Designing a minibinder for a Nitrosomonas hemerythrin-like protein

The target is a hemerythrin-like domain-containing protein from Nitrosomonas.

Target sequence: MHAVQRQLHTDHYHLQRLLNCLSHEIDCYDYDSHENADLTVILSALDYVHDYPDKWHHPAEDVIFCKLQQKDVKECPLIEQLKSEHREILQATRTIYELFNMAAEDCIVPAYQLLETTRHYIALQRQHIHKENEYIYPLMNKVFTDQEWDAIENAVKIRNDPLFTRQSKKEYEMLYHYIFDLEAHKNH

Starting binder sequence: MTERERRASERFLRAARRHGYTIDDIPELAAQFGLEILASRRRGLTLYRTAEGNIYFFRLRER

A model of the two together, with the target as the first chain:
């Protein structure tokens, strides 16, 4: 498997971990629970999605998806839908970040509106990842030659994940440890 | 949000700011304005219910 393919798969695995954390945080508001919901974690998670999935992962996929469409595969309509979802996700990330930030700055926000919007966003991301993993990534693996993969790698220039790495960027160190601790508790 | 809810919420938030945002005092303070605290989080959003029964978020800033 080529390095760019490995990175794209790894990005999806890591993004699912991030989405699980976000889902956990907003679920803490659904019931009379004394569990903590942490606004800093929520905002940091959304900053991460903007900084890496939205800035590198989706644009890198768009390049590859355009090359895949040039192969005249029957999946071209699904590929076009997924490219459109990248734009929808980008806008949705910014929208819910602004809603949480408004609440953080003493703006009063209807609770169910914020939570429902965030749940819809998480579902959009999960369904998007699922469609790519199930239908598009296997197709990419099948139709591109090694030479085409080398050209793709040069075109998209792999960027390291700033959160899920041995040397997380400083602004994401707390989020990384929070996710790790949360996963350790849930696995008990 | 009704005008009554907005007025009560704004008065409560102003009073909370004057008292320095202590989490231990927030339920009693909110009650003085007809608000019920449902969840209060040091690092998160505070969930409250109005006299009309609607539920809202705000952030209680820490020092």

All structures and outcomes here are computed predictions, plausible but untested by experiment.

The first design makes two binder mutations, Arg41→Ile + Leu45→Trp, and underperforms the starting sequence in silico. Both add hydrophobic surface to one loop. Neither version has a reliable placement on the target, so contacts cannot explain the drop. The start remains the working design.

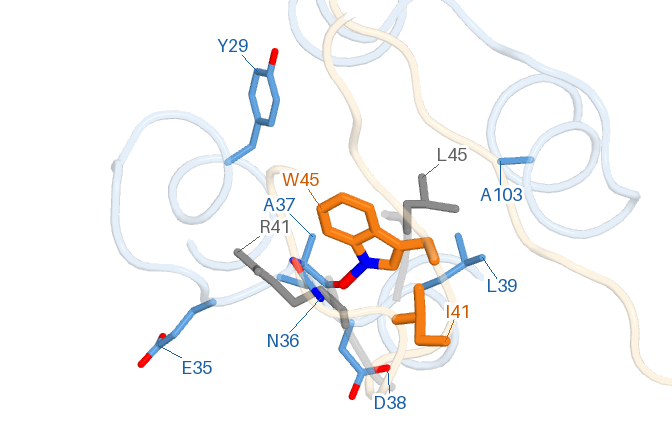
Arg41→Ile + Leu45→Trp near target Tyr29, Asp38, Leu39 and Ala103, with old side chains gray, new ones orange and target residues blue. Dashes in these pictures mark polar contacts in a single prediction; the text counts only contacts that most of the models share.

Arg41→Trp + Tyr56→Ile also underperforms. The loop trades a charge for a large ring, while the binder's third strand loses an aromatic residue. The pose stays uncertain, and neither mutation can be blamed individually.

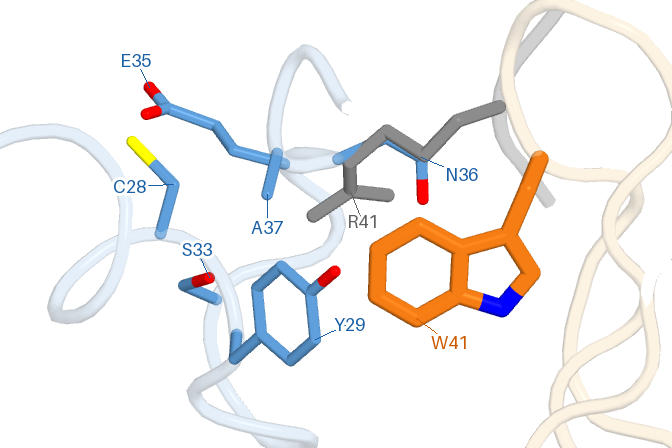
Arg41→Trp beside target Cys28, Tyr29, Glu35 and Asn36.

With Gly44→Leu, the binder falls short of the working design. Glycine allows backbone turns that leucine resists, which may matter in this loop, but there are no dependable contacts to go on.

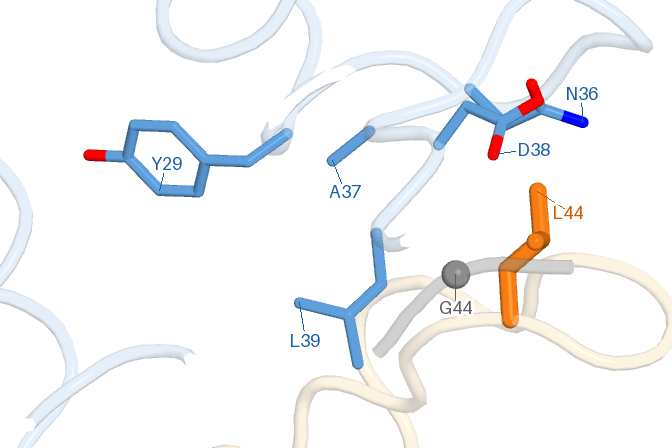
Gly44→Leu with target Tyr29 and Asn36 through Leu39.

Arg43→Leu performs about level with the working design. The new loop leucine only grazes target Leu39, probably burying too little surface to help. The mutation is not kept.

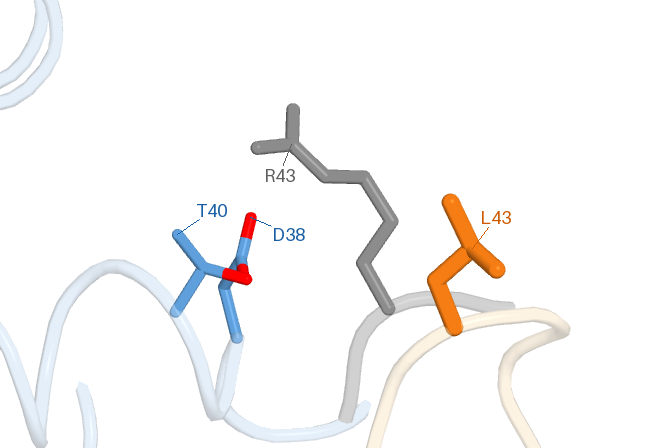
Arg43→Leu near target Asp38 and Thr40.

Next comes Leu45→Ala, which underperforms. Alanine removes most of a hydrophobic side chain, but without a trustworthy pose the loss cannot be tied to any contact.

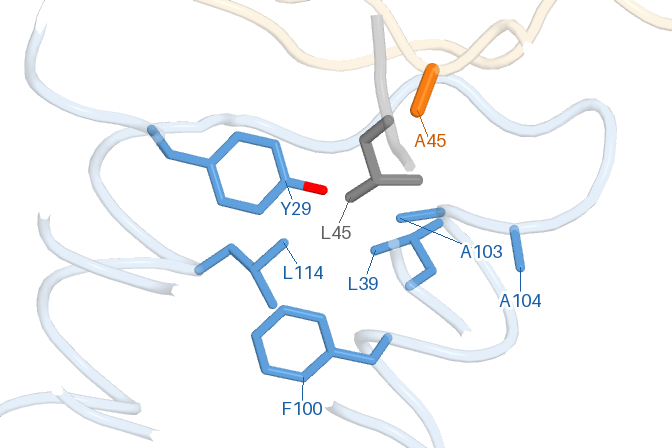
Leu45→Ala among target Tyr29, Leu39, Phe100 and Ala103.

Ile55→Glu outperforms the starting sequence in silico by a wide margin. The binder now has a well-defined pose, with Glu55, on its third strand, making a backbone-to-backbone hydrogen bond with target Ala111. Isoleucine has the same backbone groups, so this bond alone does not explain the gain. Perhaps a charged side chain favors facing water and helps orient the strand. This becomes the working design.

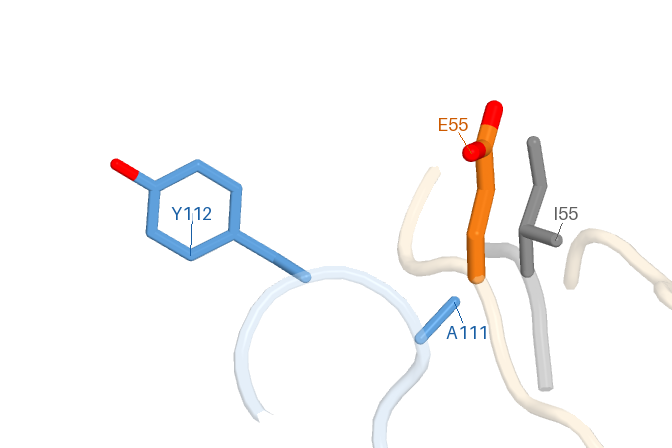
Ile55→Glu next to target Ala111 and Tyr112.

On that background, Leu45→Tyr + Tyr48→Ile underperforms badly. Binder Leu45 had nestled against target Tyr29, Leu39 and Ala103, its backbone hydrogen-bonded to Tyr29, while binder Tyr48, on the second strand, rested on target Ile108. With both hydrophobic contacts altered, the pose becomes uncertain again. Either mutation could be responsible.

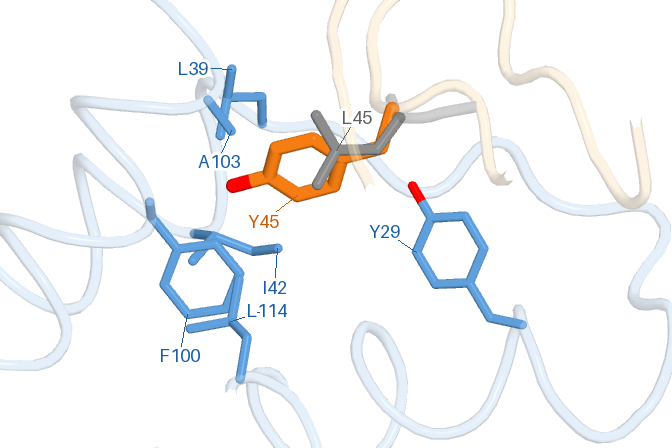
Leu45→Tyr among target Tyr29, Leu39, Phe100 and Ala103.

Ala39→Arg + Arg43→Pro comes out about even with the working design. On the first strand, Ala39 had no consistent partner, whereas Arg39 hydrogen-bonds to the backbone of target Cys28, Tyr31 and Glu35 and lies against Tyr29 and His34. Pro43 merely brushes target Asn36, giving up arginine's salt bridge to target Asp38 and its backbone hydrogen bond with Leu39. Contacts also shift elsewhere, and the gains and losses plausibly cancel. Neither mutation is carried forward.

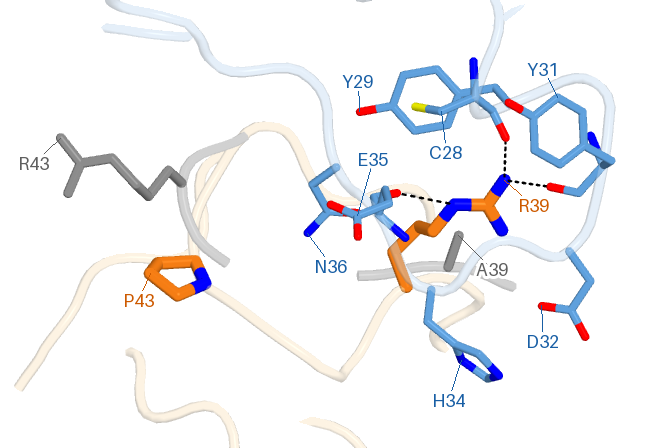
Ala39→Arg + Arg43→Pro alongside target Cys28, Tyr29, Tyr31, His34, Glu35 and Asn36.

Leu45→Lys falls far below the working design, and the binder no longer has a clear placement. A likely reason is that the hydrophobic surface of target Tyr29, Leu39 and Ala103 offers little compensation for burying a charge.

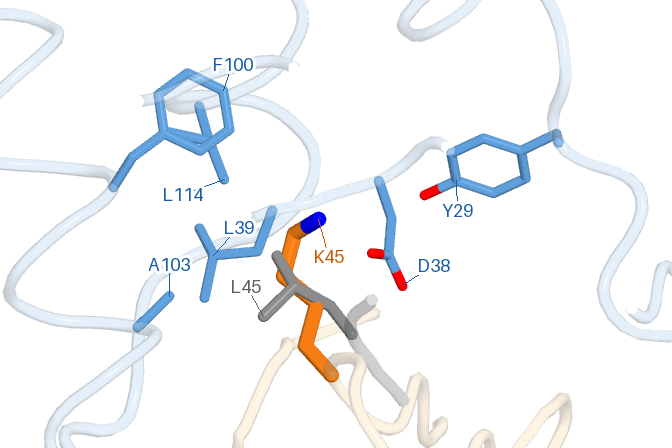
Leu45→Lys with target Tyr29, Asp38, Leu39 and Ala103.

Leu45→Phe also underperforms heavily. The ring still touches target Leu39 and Ala103 and reaches Phe100 and Leu114, but it leaves target Tyr29, and its backbone hydrogen bond moves to Asn36. Binder Arg41 loses its bonds to the backbone of target Ser33 and Glu35. The bulkier residue seems to displace the loop, suggesting that shape matters here as well as hydrophobicity.

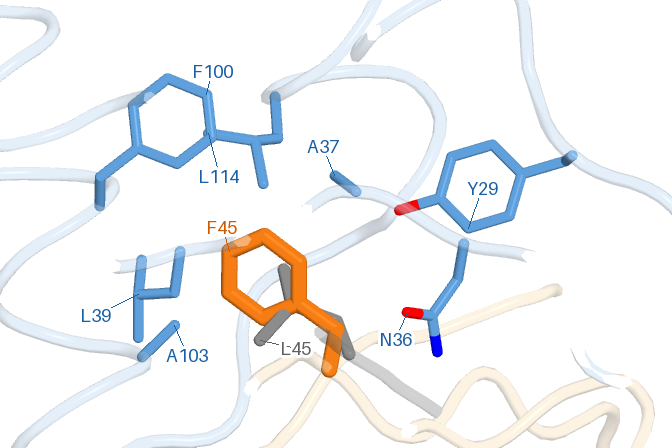
Leu45→Phe among target Tyr29, Asn36, Leu39, Phe100, Ala103 and Leu114.

The design with Leu45→Val + Tyr56→Met trails the working design by a long way, and its pose is unresolved. Valine may be too short to replace leucine, and methionine may not reproduce the way binder Tyr56 lies against target Ile108 and Pro110. The pair cannot separate these possibilities.

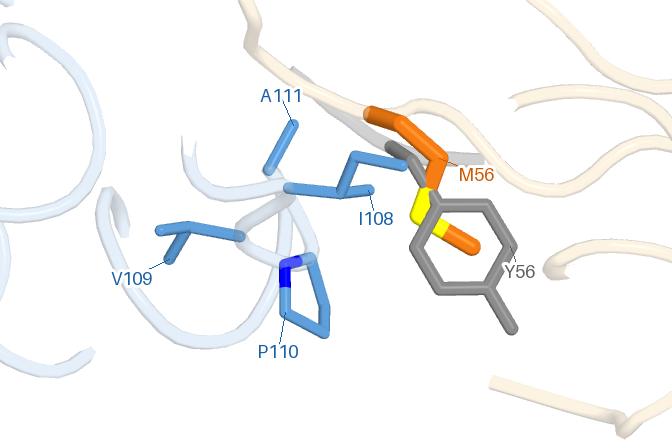
Tyr56→Met beside target Ile108, Val109, Pro110 and Ala111.

Ser40→Ala + Arg43→Leu outperforms the working design in silico. Where Arg43 paired with target Asp38, Leu43 settles into a mostly hydrophobic pocket formed by target helix residues Glu25, Ile26, Phe100, Leu114 and Thr118. The loop rearranges too. Binder Arg41 lets go of target Cys28, Tyr29 and Glu35, while binder Arg42 gains a hydrogen bond to the backbone of target Ile26 and leans on Tyr29 and Leu115.

Ser40 had no lasting contact, and Ala40 only skims target Tyr31. Yet Arg43→Leu alone made little difference to the starting sequence, so its benefit may depend on Glu55, Ala40 or both. The two mutations join Glu55 in the working design.

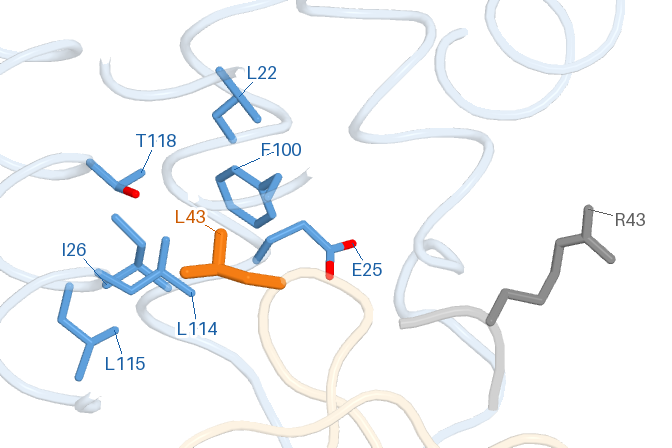
Arg43→Leu with target Glu25, Ile26, Phe100, Leu114 and Thr118, the old binder overlaid on the new pose.

Arg59→Lys underperforms this new working design. In its loop, Arg59 touched target Leu39 and Ala104 and hydrogen-bonded to the Ala104 backbone. Lysine keeps only the Leu39 contact, and binder Arg42 also loses its hold on target Ile26, Tyr29 and Leu115. Since the charge is unchanged, arginine's reach and hydrogen-bonding tip are probably what count.

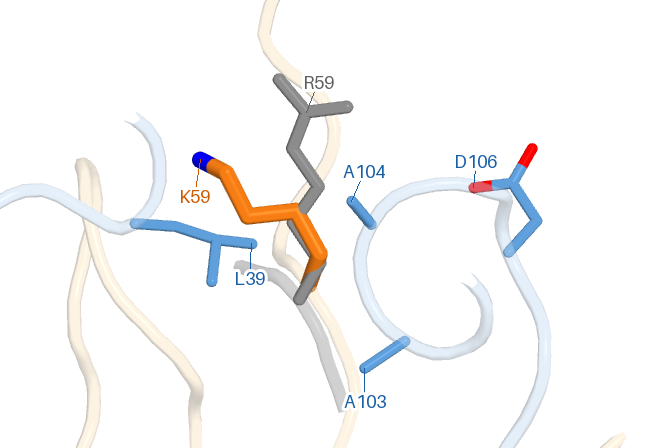
Arg59→Lys near target Leu39, Ala103, Ala104 and Asp106.

Leu43→Gln + Tyr56→Trp likewise falls short. Polar Gln43 leaves the pocket and makes only glancing contact with target Ala37, Asp38 and Leu39. Trp56 retains target Ile108 and Pro110 and adds Val109, but binder Arg17 loses its salt bridge to target Asp106. Leaving the pocket is a plausible cause, though the tryptophan may contribute.

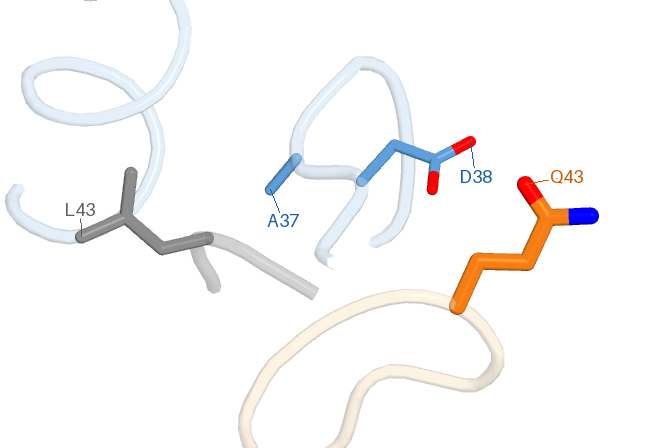
Leu43→Gln near target Ala37 and Asp38, the old binder overlaid on the new pose.

On its own, Leu43→Ser underperforms the working design. Small, polar serine gives up the pocket and hardly meets target Asn36, Ala37 and Leu39. Binder Arg42 again loses its contacts as Arg41 returns to target Cys28 and Tyr29. Because Ala40 is still present, this isolates a contribution from Leu43, most likely as a hydrophobic anchor for the loop. Leucine stays.

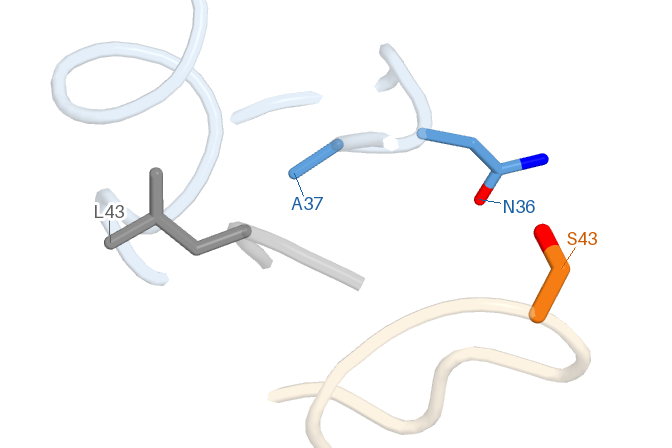
Leu43→Ser near target Asn36 and Ala37, the old binder overlaid on the new pose.

The best design overall carries Ser40→Ala + Arg43→Leu + Ile55→Glu. It far outperforms the start in silico and has a confidently predicted interface.

Final binder sequence: MTERERRASERFLRAARRHGYTIDDIPELAAQFGLEILAARRLGLTLYRTAEGNEYFFRLRER

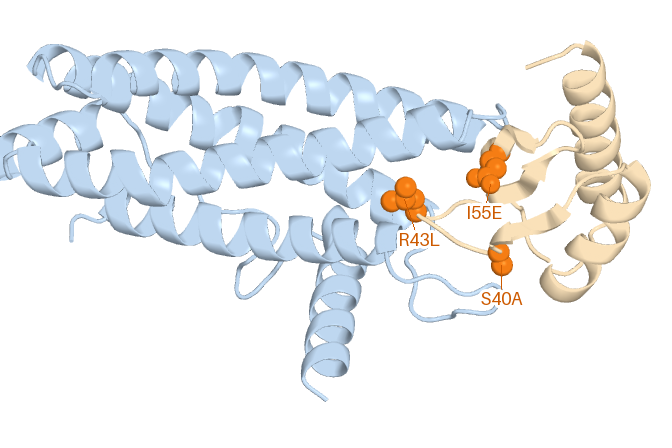
The whole final complex, with the target pale blue, the binder pale orange and the side chains that differ from the start as orange spheres.

Against this target, the predictions favor a binder loop with two leucines: Leu43 in the pocket around target Ile26, Phe100 and Leu114, and Leu45 against target Leu39, Phe100 and Ala103. Ala40 accompanies them, though its own value is untested. On the third strand, glutamate is strongly preferred to isoleucine at position 55. That strand pairs with the backbone of target Val109 and Ala111, while its aromatic residues cover hydrophobic surface, Tyr56 on target Ile108 and Pro110, and Phe57 on target Ala111, Leu114 and Leu115.

Arginine is favored at binder position 59, where it reaches the backbone of target Ala104. Binder Arg17 and Arg61 form modelled salt bridges with target Asp106, though neither was varied. The predictions argue against lysine at 59, against a small polar residue at 43, and especially against replacing Leu45 with a charge or a bulky ring.